# Nanobody substitutions against an ASCH domain-containing protein

The target was an ASCH domain-containing protein from Thermoprotei.

Target sequence: MLKRLVFKLDYAGKILSGEKVTTIRMHASVREGDIVEVYVGHARVGKALITRVVKKRLSEVSDEEARLDGFRSREELIRALGKIYGKKRVEGDPEVYIIEFKLL

Starting nanobody, numbered sequentially along the chain: QVQLQESGGGLVQAGGSLRLSCAASGSFSSVYFNGWYRQAPGKLRELVAAINGDGDIIYADSVKGRFTISRDNAKNTVYLQMNSLKAEDTAVYYCNAFVRPGSRPRMYWGQGTQVTVSS

The two are predicted to dock like this:
């Protein structure tokens, strides 16, 4: 049974276009070399190879890393994470995982 | 550097079988993923089968039950056994490998091998 990466429906276009090639999360159960099922909402859109998993403080995430995650800037990424995890948690400079994936 | 060498392609009658091989050479410490892909004229390259370092295997729906991927770790070689071949399997078949030649894993591609299925 393959592991799953689930994305909100509003990321569908960016994932399928290749604009979003990472996901940044506070928890990760995937490692480099994993093959995963990719879901956007409830729809299975394909499979991906996990090509990199990097753990760092949110304050260490660059504008370039935010752009690979499908955002225009680091500030846009932080606002999005605040909506998902809450502003208080994001302001605490938590550790995050940058998970790079390649659609198969 | 890492090089991939495909072999085993050719002309085969519909219903027949072929076994493709992809041998990896060069300096690398880990094999994370091997894939077989195909591209027919006028079509996008598509994944046919893949195997990762943990032995997880996936197949395209169009080849399930007919194709088998396997890997010989001692030879750094991945195979694609293709049975019950159909005209629609005609394509150039490519292998790739996600391996670690240095500090970070990298994706390498072979040059491709032609498979032609005649009716």
């Amino acid at each position: 049974m393959l592991k799953r990466l689930v994305f909100k429906l509003d990321y569908a276009g960016k994932i399928l276009s290749g604009e979003k090639v990472t996901t940044i999360r506070m928890h990760a159960s995937v490692r480099e070399g994993d093959i995963v099922e990719v879901y956007v909402g409830h729809a299975r859109v394909g499979k991906a190879l996990i090509t990199r998993v990097v753990k760092k403080r949110l304050s260490e995430v660059s504008d370039e890393e935010a752009r690979l995650d499908g955002f225009r800037s680091r500030e846009e990424l932080i606002r999005a994470l605040g909506k998902i995890y809450g502003k208080k948690r994001v302001e605490g400079d938590p550790e995050v995982y940058i998970i790079e994936f390649k659609l198969l | 550097q890492v090089q991939l060498q495909e072999s085993g392609g050719g002309l085969v009658q519909a219903g027949g079988s072929l076994r493709l091989s992809c041998a990896a050479s060069g300096s690398f410490s880990s094999v994370y993923f091997n894939g077989w892909y195909r591209q027919a004229p006028g079509k996008l390259r598509e994944l046919v089968a893949a195997i990762n370092g943990d032995g997880d295997i996936i197949y395209a729906d169009s080849v399930k039950g007919r194709f088998t991927i396997s890997r010989d770790n001692a030879k750094n070689t991945v195979y694609l056994q293709m049975n019950s071949l159909k005209a629609e399997d005609t394509a150039v078949y490519y292998c790739n490998a996600f391996v670690r030649p240095g500090s970070r894993p990298r994706m390498y591609w072979g040059q491709g091998t032609q498979v032609t299925v005649s009716s």

Every structure and every effect on binding described here came from computation, not measurement.

## CDR1 and its neighbours

The first variant, Y32->R/N52->L, greatly reduced predicted binding. Binder Y32 in CDR1 had rested against target E32 and G33, while N52 in CDR2 had hydrogen-bonded to that glycine's backbone and touched target I35. Leucine's side chain cannot make such a bond, a plausible cost, but the variant could not be placed reliably. The starting nanobody remained the working design.

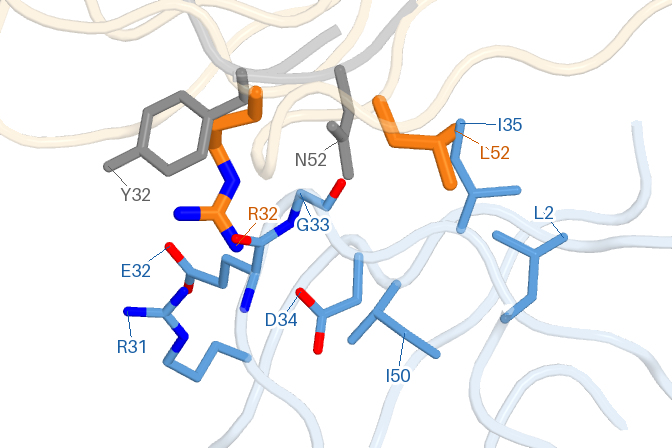
Y32->R/N52->L overlaid on the earlier pose near target E32, G33 and I35, with old side chains gray, new ones orange and target residues blue. Each close-up shows one of several predicted models, with close polar atoms joined by dashes; the text follows the consensus of the predictions, so the two can differ.

With F33->V/P105->K, predicted binding was also sharply reduced, and the pose became uncertain. Binder F33 had covered a hydrophobic patch of target I35, L49 and L104, which the smaller valine may have filled poorly. Replacing P105, beside target E32, also removed a backbone constraint from CDR3.

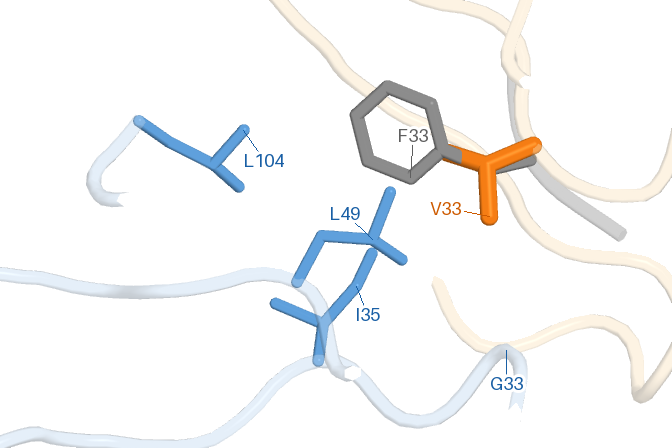
F33->V beside target I35, L49 and L104.

Y32->F/D54->N reduced predicted binding. Phenylalanine kept tyrosine's contacts with target E32 and G33. In CDR2, however, D54 had formed a salt bridge with target R31, despite lying near the like-charged D34, and neutral asparagine merely grazed D34. The lost bridge was a likely cost, although binder P105 also left target E32.

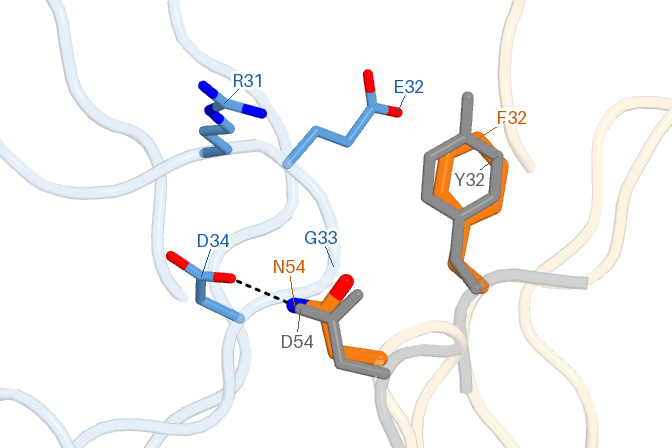
Y32->F/D54->N with target R31, E32, G33 and D34.

Predicted binding was heavily reduced by N52->D/F98->Y/R104->Q. Binder F98, in CDR3, had lain against target L49 and T51, and R104 had sat near the target's positive R52. Glutamine should have eased that repulsion, but aspartate lacks the donor group that N52 could offer the target backbone. Without a dependable pose, these effects could not be separated.

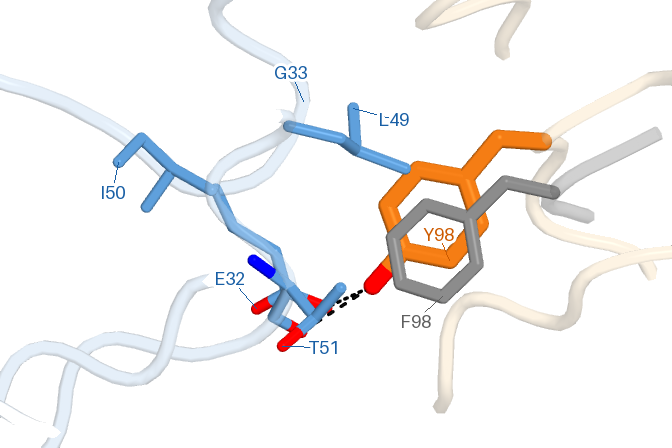
F98->Y near target L49, I50 and T51.

Next came Y32->A/D56->F/R104->W, for which predicted binding was much reduced. Alanine removed the ring that had met target E32 and G33, while bulky aromatics replaced binder D56, beside target L2, and binder R104. Phenylalanine might seem a good partner for a leucine, but no credible complex emerged to test the idea.

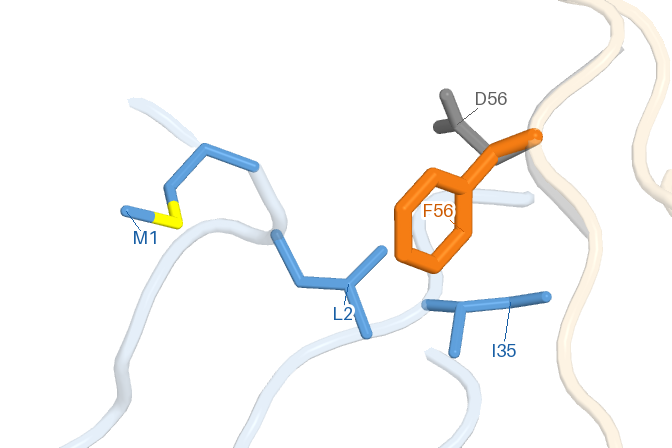
D56->F overlaid on the earlier pose near target M1, L2 and I35.

F33->Y/N52->L/F98->S strongly reduced predicted binding and left the nanobody's position unresolved. Serine offered far less surface to target L49 and T51, tyrosine brought a hydroxyl to the hydrophobic patch, and leucine again could not bond to the backbone of target G33. Any of these could have contributed.

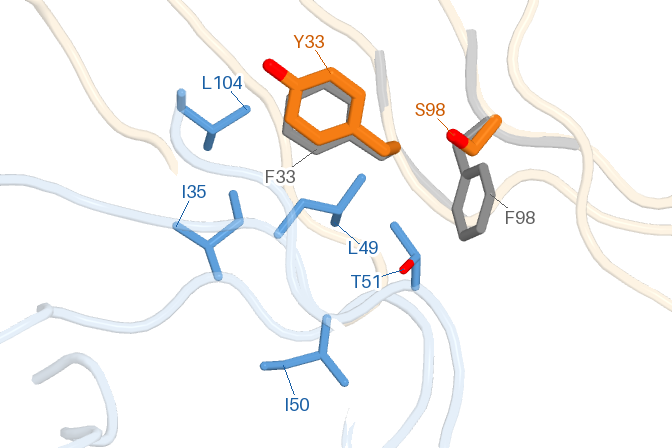
F33->Y/F98->S overlaid on the earlier pose beside target I35, L49, T51 and L104.

For Y32->N/F33->L/R104->G, predicted binding was again reduced by a wide margin. Both CDR1 rings gave way to smaller groups, perhaps thinning the cover over target E32 and the patch around I35, and glycine may have loosened CDR3. No trustworthy pose supported either inference, and the working design was still the starting sequence.

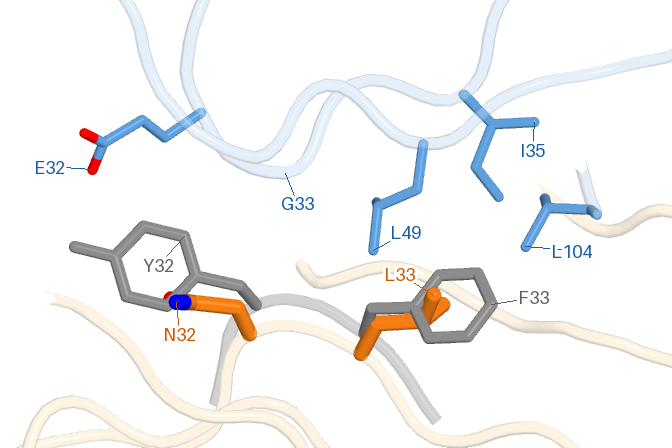
Y32->N/F33->L overlaid on the earlier pose near target E32, G33, I35 and L49.

## CDR3 and CDR2 around target E32 and G33

F98->L/P105->S improved predicted binding. Leucine retained phenylalanine's contacts with target L49 and T51, so a ring appeared unnecessary there. Where proline had simply leaned on target E32, serine formed a hydrogen bond, a natural pairing of hydroxyl and carboxylate. Binder Y32 meanwhile lost touch with target G33. The new bond was an appealing explanation, but neither substitution was tested alone. Both entered the working design.

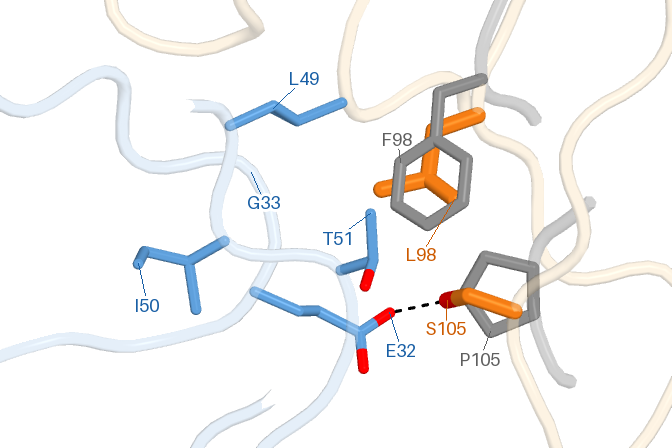
F98->L/P105->S with target E32, L49 and T51.

On that background, N52->S/R100->T left predicted binding greatly reduced. Binder R100, in CDR3, had formed a salt bridge with target E32, which neutral threonine cannot do. Serine can donate a hydrogen bond but may have been too short to reach the backbone of target G33 as N52 had. The model settled on no convincing arrangement.

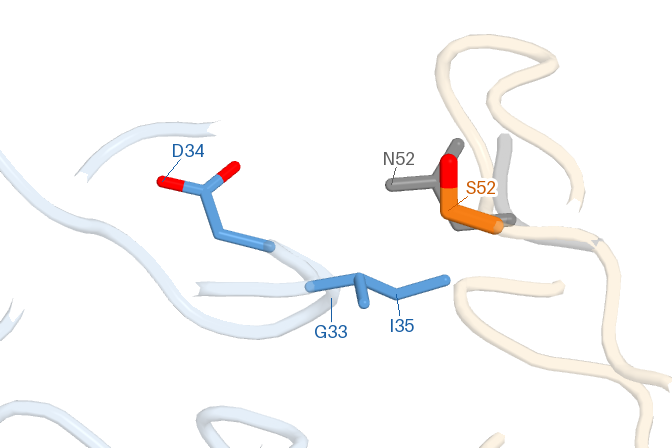
N52->S overlaid on the earlier pose near target G33, D34 and I35.

L98->F/R100->Y also reduced predicted binding steeply, with no reliable placement. Phenylalanine had already fitted against target L49 and T51 in the starting nanobody, so suspicion fell more on the tyrosine, which removed the positive charge facing target E32. That remained an inference, since phenylalanine had not previously been paired with binder S105.

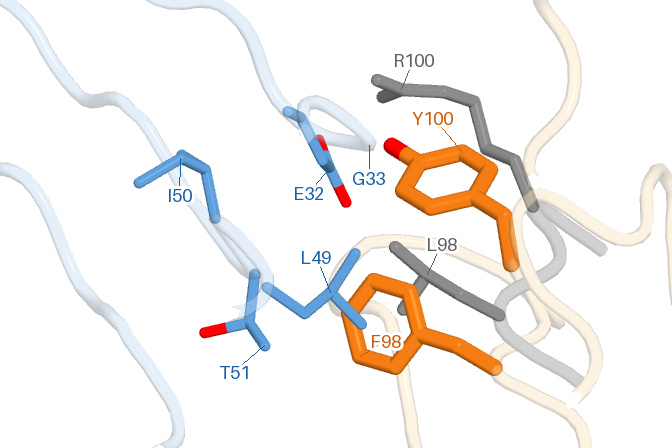
L98->F/R100->Y near target E32, L49 and T51.

## Target K47 and the hydrophobic patch

Predicted binding was improved by Y32->L/G53->S/I58->T. Leucine kept tyrosine's contact with target E32, and binder S53, like the glycine before it, had no lasting partner on the target. In CDR2, I58 had touched target I35 and K47; threonine gave up I35 but stayed against K47 and hydrogen-bonded to it. Its branched shape and hydroxyl seemed suited to a lysine, which has both a greasy stem and a polar tip. Binder S105 also gained a hydrogen bond to the backbone of target T51. The credit could not be divided, and all three substitutions joined the working design.

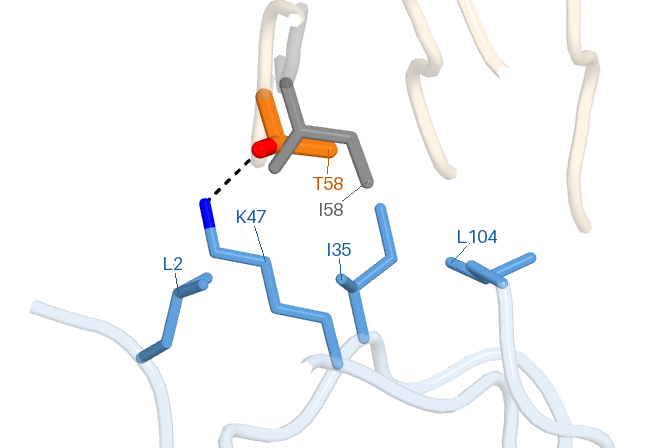
I58->T beside target I35 and K47.

S30->T/F33->Y reduced predicted binding. Neither serine nor threonine at binder position 30 engaged the target steadily, and tyrosine still covered target I35, L49 and L104. Binder L98, however, lost its contacts with target L49 and T51. The pair may have shifted the neighbouring packing, though which substitution did so was unclear.

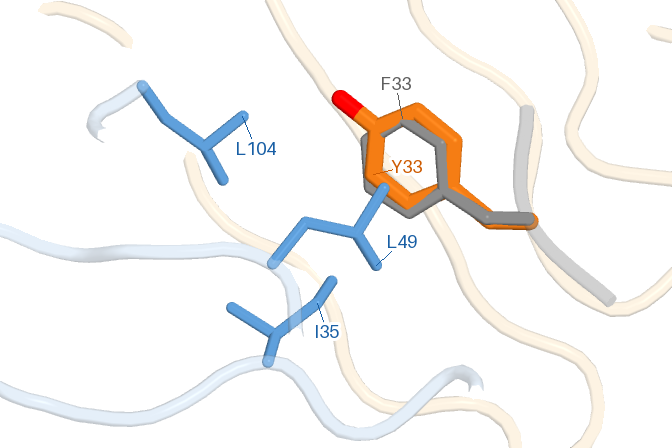
F33->Y against target I35, L49 and L104.

The combination F33->Y/T58->F/G102->R reduced predicted binding drastically. Phenylalanine could not reproduce the hydrogen bond from binder T58 to target K47. Binder G102 had made no steady contact, but arginine there might have altered the shape of CDR3. The pose was too doubtful to tell, although the preceding variant had held one with the same tyrosine.

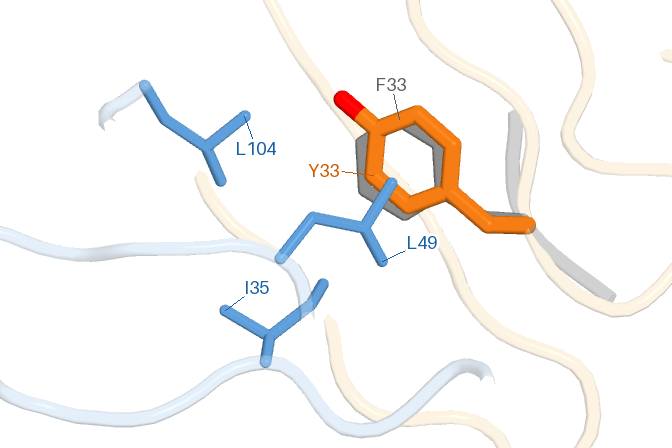
F33->Y near target I35, L49 and L104.

With F33->I/L98->Y, predicted binding was greatly reduced. Isoleucine still met target I35, L49 and L104, and tyrosine kept target L49 and T51 while reaching K102. Elsewhere, binder D61 formed a salt bridge with target R44, the backbone of binder Y59 bonded to target K47, and binder M107 touched target K102. In exchange, binder D56 left target L2, S105 lost its bond to target T51, and R104 moved away from target R52. The nanobody had apparently shifted, and its new contacts did not amount to a better fit.

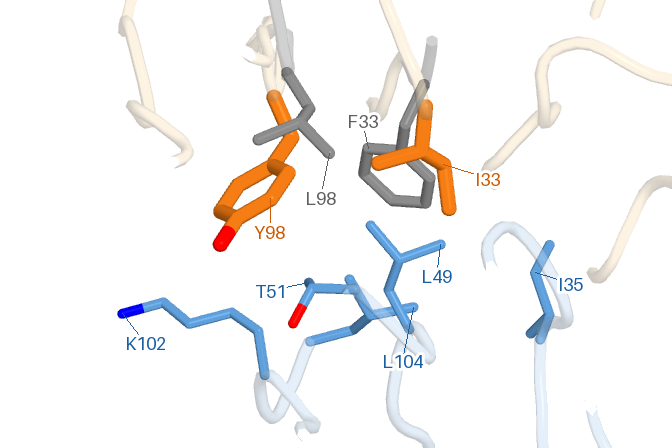
F33->I/L98->Y near target I35, L49, T51, K102 and L104, with the earlier binder overlaid on the new pose.

L32->G/L98->S/S105->A severely reduced predicted binding and yielded no clear pose. Glycine removed the side chain touching target E32, serine withdrew hydrophobic bulk from target L49 and T51, and alanine lacked the hydroxyl available for bonding to E32 and T51. The losses may well have compounded.

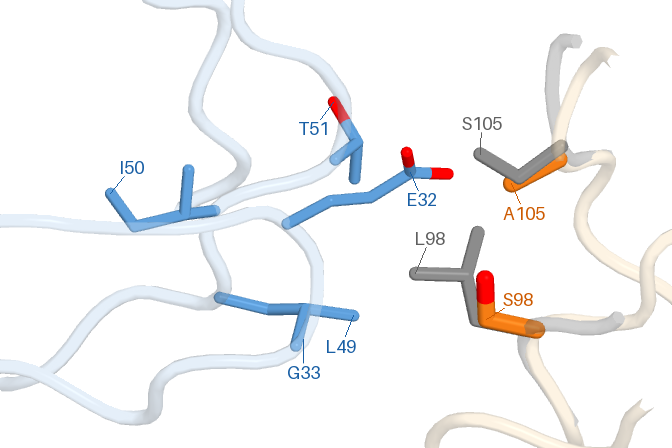
L98->S/S105->A overlaid on the earlier pose near target E32, L49 and T51.

F33->Y/I57->L/P101->I left predicted binding essentially unchanged. Tyrosine preserved phenylalanine's contacts with target I35, L49 and L104. Binder position 57, previously free of steady contacts, just brushed target K47, position 101 stayed unengaged, and S105 lost its bond to the backbone of target T51. Tyrosine could evidently be tolerated at position 33 in this setting, so it was unlikely to explain the earlier reductions alone. The working design was kept.

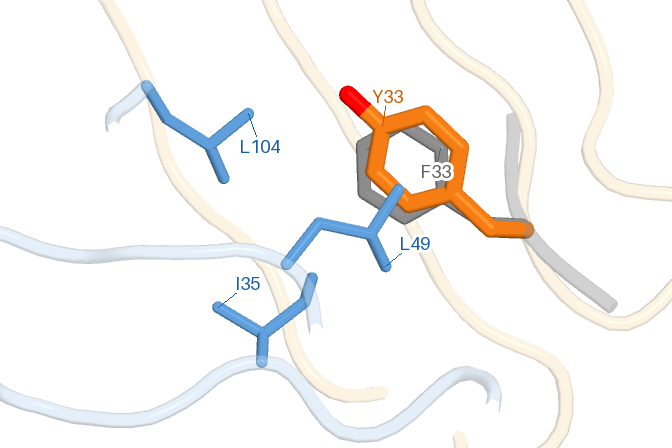
F33->Y with target I35, L49 and L104.

## The interface as a whole

The best design carried Y32->L/G53->S/I58->T/F98->L/P105->S. Its predicted binding was greatly improved over the start, with moderate confidence in the modelled interface.

Final sequence: QVQLQESGGGLVQAGGSLRLSCAASGSFSSVLFNGWYRQAPGKLRELVAAINSDGDITYADSVKGRFTISRDNAKNTVYLQMNSLKAEDTAVYYCNALVRPGSRSRMYWGQGTQVTVSS

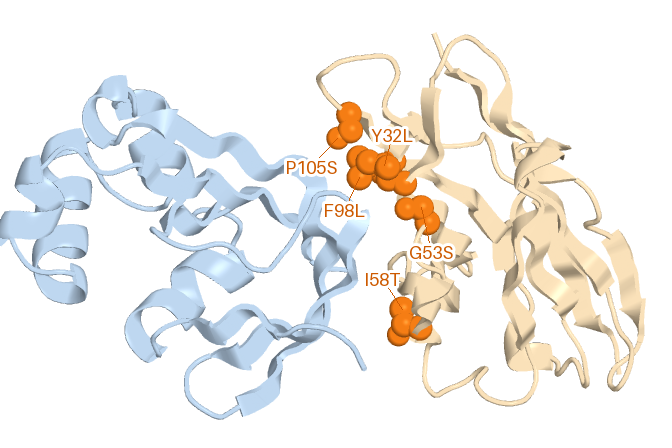
The final complex, with the target pale blue, the binder pale orange and side chains that differ from the start as orange spheres.

The predictions favored a hydrophobic centre bordered by specific polar partners. At the centre, binder F33 covered target I35, L49 and L104, with framework L47 also meeting that last leucine. Tyrosine at position 33 brought no evident gain, and every variant with an aliphatic residue there fared much worse. Leucine sufficed at binder position 98, against target L49 and T51, and at position 32, against target E32.

At the border, the favored binder had small hydroxyl side chains at positions 58 and 105: threonine for target K47, and serine for target E32 and the T51 backbone. It kept N52 for the backbone of target G33, acidic D54 for target R31 and basic R100 for target E32. Binder R104 remained against target R52 despite their like charges, and no variant replacing it did better.

The predictions argued against neutralizing either salt bridge, replacing binder N52, shrinking position 32 to alanine or glycine, or putting serine or tyrosine at position 98. Because substitutions always came in groups, these were patterns across combinations, and no single residue's effect was established.